User: The target is a bacterial inorganic diphosphatase.

Target sequence: MKSKTTSTPRKAPQNSSTLDVIIETPKGSRNKLKYEPENRKFKLSKIMPEGMMFPYDFGFVPSTKAEDGDPLDVLVLTDAPLFPGCLVECRLIGAIEAEQTQEGRTNRNDRLIAVAGPSLLYSEIENLQELNPQVLKQIEAFFVNYQGARGVEVEILGHSGPQKAHQLVNKASHKKEAA

Starting minibinder: MSLLDLLPVVDGMDPGEREEAIDVVKRIYQFLNDFIDDHPDQSEAADELAEEAVEIRRRLRRQ

In silico complex, binder last:
């Protein structure tokens, strides 16, 4: 229930809303692909260092803007790799909250964690805390190591569940200005 | 009372004190996140404190 009714205040249910995600880089890819709105194409942005690959499908939330000027990033847990441009309706389960520092500049760079709606393997997970802690640690290590190889320092600030993650989406949606 | 009132104290800490303070701020931040998830209808003040904690942590790391 959206909150501004005058009749009865209600807590939002956990995972009360779905999240649309556009996939950029499939799970297992060494190729980092990034959507370019101007060209409406996915550009090969970077090649992962030898031995590194994206551990899960990676994409963005349309119509959002993070501190770095790009839309919010999302890792999507699903049963098999998707493809660039795939639209996925997801259940948001949380976020890995972080800062990234490059050349003395520090910006928030939070990464949402979501489950693809049709997923069978992850259908029971509703909160990031329910994910195997080793899997969460591996995701964090991937970003720390990948960005470190690029000269970008990553500091993990903490983890959120679905309610805080929805708030992060809402804040990033309000920063997106009408064209 | 704002956590940002601590910034002058933070600037005076030695490196060992800063590391201990960073650990405390990390635990506070995670507590606030957990509170927000458990009490979304009461989250506004917790979210403000969480953002203040991030600023304190940034200051602790600047040196």
């Amino acid at each position: 229930m959206k909150s501004k009714t005058t009749s009865t205040p209600r807590k939002a249910p956990q995972n009360s809303s779905t999240l649309d995600v556009i996939i950029e880089t499939p799970k297992g890819s060494r190729n980092k692909l990034k959507y370019e709105p101007e060209n409406r194409k996915f550009k090969l942005s970077k090649i992962m260092p030898e031995g590194m690959m994206f551990p899960y499908d990676f994409g963005f939330v349309p119509s959002t803007k993070a501190e770095d000027g790009d839309p919010l990033d999302v890792l999507v847990l699903t049963d098999a790799p998707l493809f660039p441009g795939c639209l996925v309706e997801c259940r948001l389960i949380g976020a890995i909250e972080a800062e990234q520092t490059q050349e003395g500049r520090t910006n928030r760079n939070d990464r949402l964690i979501a489950v693809a709606g049709p997923s069978l393997l992850y259908s029971e997970i509703e909160n990031l805390q329910e994910l195997n802690p080793q899997v969460l640690k591996q995701i964090e290590a991937f970003f720390v190591n990948y960005q470190g190889a690029r000269g970008v320092e990553v500091e993990i600030l903490g983890h959120s569940g679905p309610q805080k993650a929805h708030q992060l989406v809402n804040k990033a949606s309000h920063k997106k200005e009408a064209a | 009372m704002s956590l940002l009132d601590l910034l002058p104290v933070v600037d005076g800490m030695d490196p060992g004190e800063r590391e201990e303070a960073i650990d405390v701020v990390k635990r506070i931040y995670q507590f606030l996140n957990d509170f927000i998830d458990d009490h979304p209808d009461q989250s506004e003040a917790a979210d403000e404190l969480a953002e203040e904690a991030v600023e304190i942590r940034r200051r602790l790391r600047r040196q």

Expert: All structures and outcomes here are predicted, and none is measured.

User: What do the binder edits Q30Y and P40H do?

Expert: Gln30, in helix 2, hydrogen-bonds to the backbone of target His159, and loop residue Pro40 rests on target Gln163. The mutant scores far below the starting design, which remains the incumbent. No reliable pose emerges, so the cause is unclear.

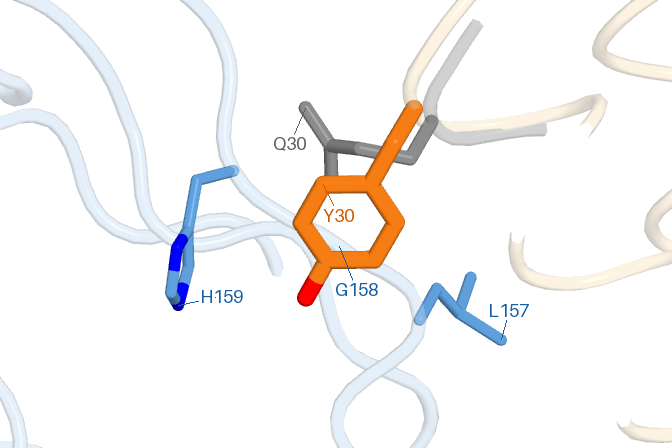
Q30Y near target Leu157, Gly158 and His159, with the old side chain gray, the new orange and the target blue. In every panel, a dashed line is a polar contact in that particular model; only those that persist from model to model count as bonds in the text.

User: What about V25I with E55A?

Expert: Neither Val25 in helix 2 nor Glu55 in helix 3 steadily touches the target. The result is about level with the incumbent, which stays. The replacements make no lasting contact either.

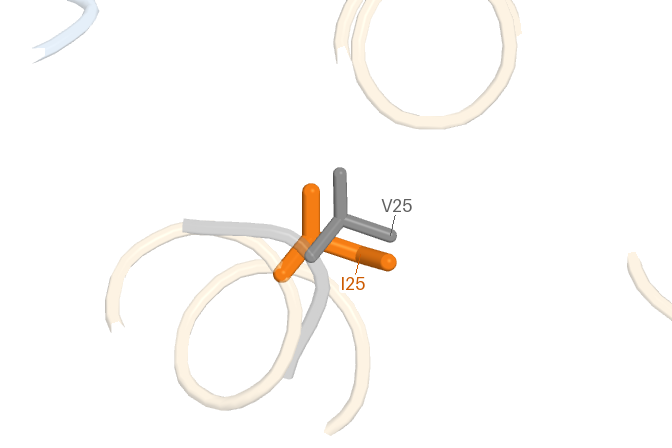
V25I, with no target residue close enough to draw.

User: And D37Y with R57V?

Expert: Asp37, in helix 2, hydrogen-bonds to the target backbone at Gly161, Gln163 and Lys164. Arg57, in helix 3, pairs with target Glu155 and bonds to the backbone of Ile156 and Leu157. The calculation strongly disfavors this mutant. Tyr37 lies against target Pro162 and Gln163, among others, and Val57 against Glu155, but their backbone bonds are gone, a likely cost.

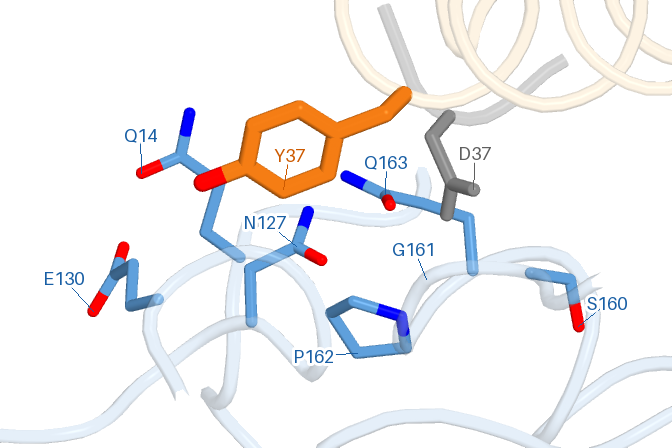
D37Y near target Asn127, Pro162 and Gln163.

User: How do Y29W, S43L and R57W fare?

Expert: Tyr29, in helix 2, hydrogen-bonds to target Glu97 and Lys164 and covers Leu157 and Gly158. In helix 3, Ser43 bonds to target Gln167, and Arg57 holds the Glu155 strand. This mutant scores far below the incumbent. Its placement is uncertain; the larger side chains may crowd these polar sites.

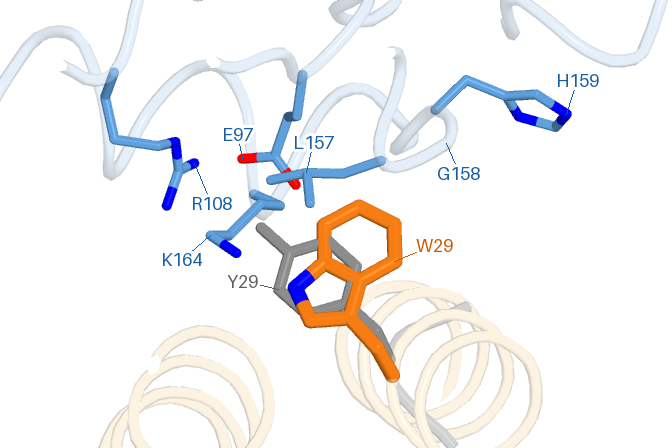
Y29W near target Glu97, Leu157 and Lys164.

User: What happens with Y29F and D47E?

Expert: Tyr29 bonds to target Glu97 and Lys164, while Asp47, in helix 3, forms a salt bridge with target Lys171. The pair is disfavored. Phe29 keeps the packing but lacks the hydroxyl for those bonds, and Glu47 trades the bridge for target Gln167. Either loss could matter.

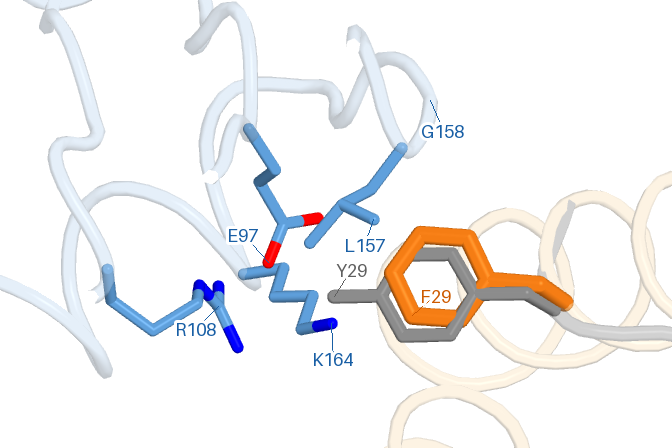
Y29F near target Glu97, Leu157 and Gly158.

User: And Y29N with N33E?

Expert: Like Tyr29, its helix 2 neighbor Asn33 bonds to target Glu97 and Lys164, and it also reaches the His159 backbone. The mutant scores far below the incumbent. There is no dependable pose, though Glu33 might be repelled by target Glu97.

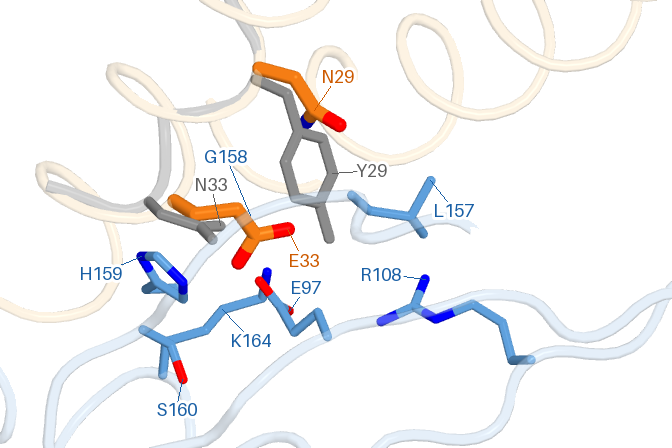
N33E and Y29N overlaid on the incumbent's pose, near target Glu97, His159 and Lys164.

User: What about I36L and R61Q?

Expert: Ile36, in helix 2, leans on target Lys164, and Arg61, in helix 3, pairs with target Glu155. These edits are heavily disfavored. Leu36 touches target Gln163 and Lys164, while Gln61 offers Glu155 only a hydrogen bond. The lost charge is a plausible cause, but is not isolated.

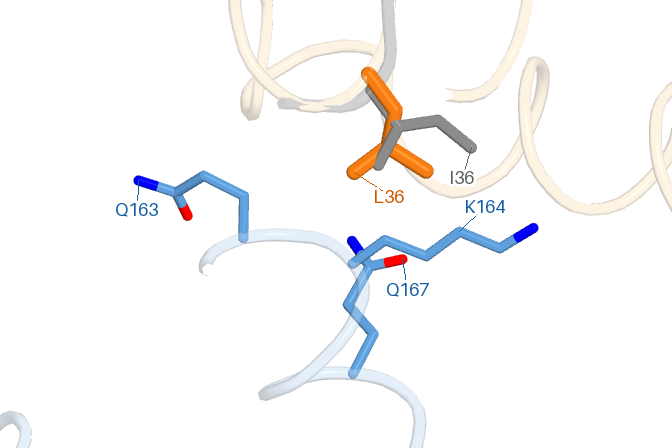
I36L near target Gln163, Lys164 and Gln167.

User: How about D41Q with R61K?

Expert: Loop residue Asp41 touches target Lys11, and Arg61 pairs with target Glu155. The calculation barely separates mutant and incumbent, so neither edit is kept. Gln41 has no stable partner, while Lys61 bridges to target Glu153 and Glu155, suggesting that either positive side chain serves.

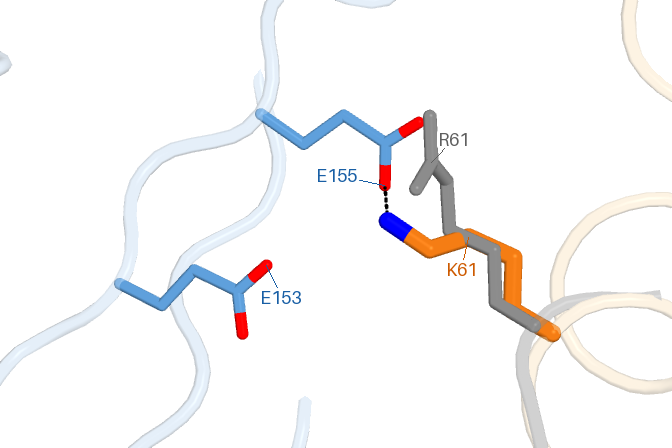
R61K near target Glu153 and Glu155.

User: What do M1Q and D47F do?

Expert: Met1, at the binder's tip, has no steady target contact, and Asp47 pairs with target Lys171. This mutant scores above the incumbent and replaces it. Gln1 stays unengaged, but Phe47 nestles against the target helix at Lys164, Gln167, Leu168 and Lys171. Leucine and the long carbon stems of lysines offer a nonpolar surface, which probably suits the ring.

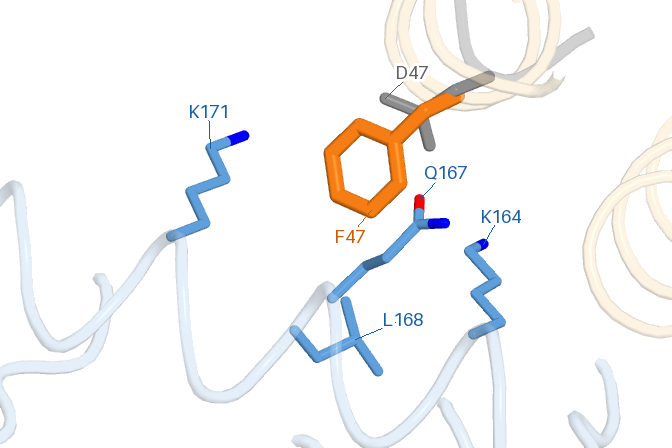
D47F near target Lys164, Gln167, Leu168 and Lys171.

User: And Q1M, Q42L and F47D?

Expert: The binder's loop residues Gln1 and Gln42 lack steady target partners, while Phe47 lies on the target helix. The calculation disfavors the combination. Asp47 forms salt bridges with target Lys164 and Lys171, and Met1 and Leu42 remain unengaged, so packing seems worth more here than charge pairing.

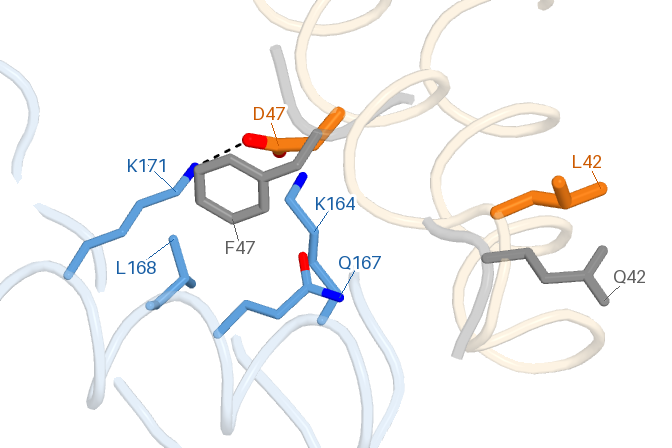
F47D and Q42L, with target Lys164, Leu168 and Lys171.

User: What about D37L, F47Y and E51M?

Expert: Asp37 holds the target backbone, Phe47 covers the patch around target Leu168, and Glu51, in helix 3, pairs with target Arg108 and Lys171. The mutant scores far below the incumbent. It cannot be placed reliably, perhaps because leucine and methionine cannot replace the acids' polar bonds.

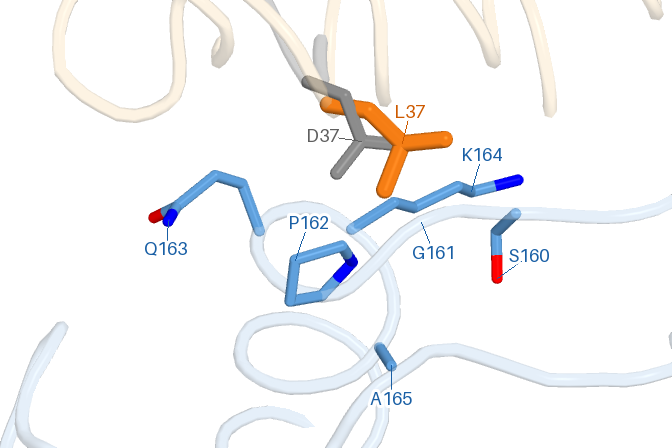
D37L overlaid on the incumbent's pose, near target Gly161, Gln163 and Lys164.

User: How do Y29I and F47D fare?

Expert: Tyr29 now bonds to target Arg108 as well as Glu97 and Lys164, and Phe47 sits on the target helix. The pair is strongly disfavored. No trustworthy pose results; giving up both the hydroxyl bonds and the ring packing may be responsible.

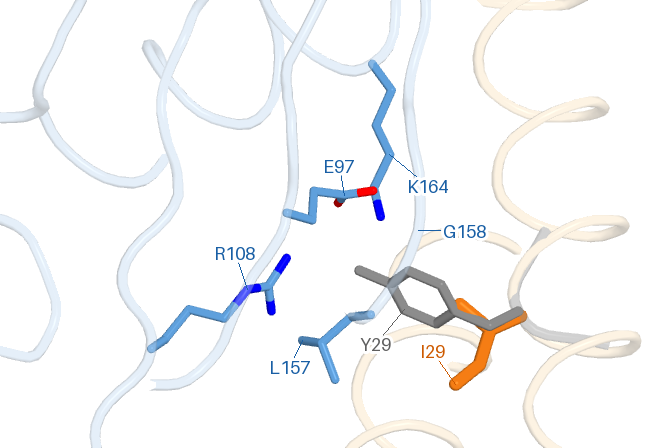
Y29I overlaid on the incumbent's pose, near target Glu97, Arg108 and Lys164.

User: And N33S, E51W and R61H?

Expert: Asn33 bonds to target Glu97, His159 and Lys164. Glu51 pairs with target Arg108 and Lys171, and Arg61 with target Glu153 and Glu155. Together the edits score far below the incumbent. Ser33 misses the target's His159 backbone, Trp51 merely rests on Arg108, and His61 keeps just a hydrogen bond to Glu155. Shorter reach and lost charges may all contribute.

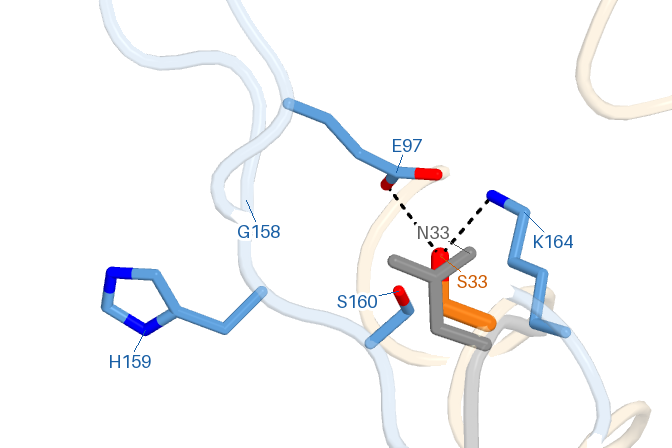
N33S near target Glu97, His159 and Lys164.

User: What happens with Y29K and R61K?

Expert: Tyr29 bonds to target Glu97, Arg108 and Lys164, and Arg61 to target Glu153 and Glu155. The outcome is roughly a tie, and the incumbent stays. Lys61 still pairs with target Glu155. Lys29 gains a salt bridge to target Glu97, which may offset the lost ring packing and the nearby positive charges of Arg108 and Lys164.

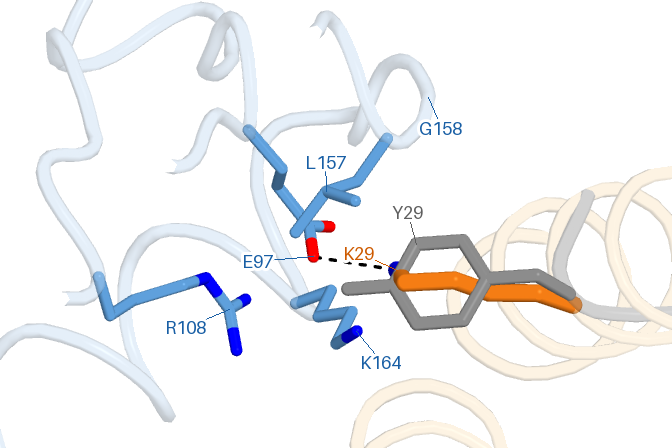
Y29K near target Glu97, Arg108 and Lys164.

User: How about A50S, A53L and E55V?

Expert: All lie in helix 3, where Ala50 only grazes target Lys164, and Ala53 and Glu55 have no regular target contact. The calculation favors this mutant, which becomes the incumbent. Ser50 hydrogen-bonds to target Lys164, and binder Glu51 now pairs with that lysine too, despite nearing target Glu97. These bonds may explain the gain, although Leu53 and Val55, still unengaged, could act through the binder's fold.

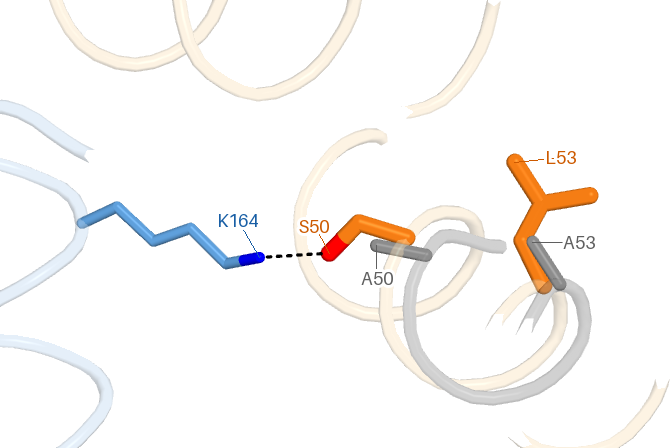
A50S and A53L, with target Lys164.

User: And K26E, V54F and R58K?

Expert: Lys26, in helix 2, has no steady target partner. In helix 3, Val54 touches target Leu157, and Arg58 pairs with target Glu67 and Glu99. The mutant scores far below the incumbent. Glu26 stays unengaged, Phe54 meets target Arg108 and Leu157, and Lys58 touches target Glu99 and Thr106 without salt bridges. Binder Arg57 also loses its bond to target Ile156, so the bulky ring may be displacing its neighbors.

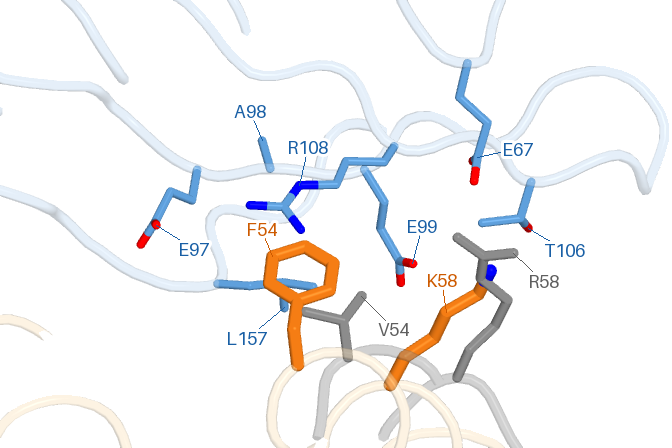
R58K and V54F near target Glu67, Glu99, Arg108 and Leu157.

User: Which design is best overall, and what does this target want?

Expert: The best carries M1Q, D47F, A50S, A53L and E55V. It scores above the start, and its interface is predicted with confidence.

Final sequence: QSLLDLLPVVDGMDPGEREEAIDVVKRIYQFLNDFIDDHPDQSEAAFELSEELVVIRRRLRRQ

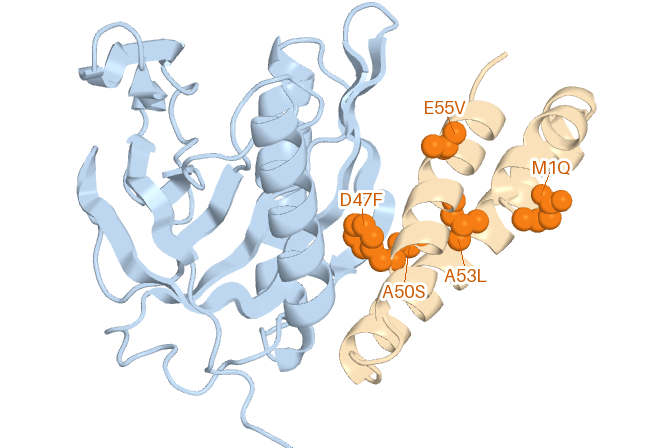
The final complex, with the target pale blue, the binder pale orange and the changed side chains as orange spheres.

The edits all come in groups, so preferences at single positions are inferences. On binder helix 2, the predictions favor polar side chains: Asp37 for the backbone at the start of the target helix, Asn33 for target Glu97, His159 and Lys164, and a partner for Glu97 at position 29, with tyrosine retained and lysine tolerated.

On helix 3, they favor Phe47 against the patch around target Leu168, Ser50 and Glu51 toward target Lys164, and compact Val54 on target Leu157. Positive side chains at binder positions 57, 58 and 61 suit the target's acidic strands, with lysine acceptable at 61.

They disfavor mutants that trade backbone hydrogen bonds for bulk, remove the charge at 57 or 61, put an acid at 33, or return Phe47 to aspartate.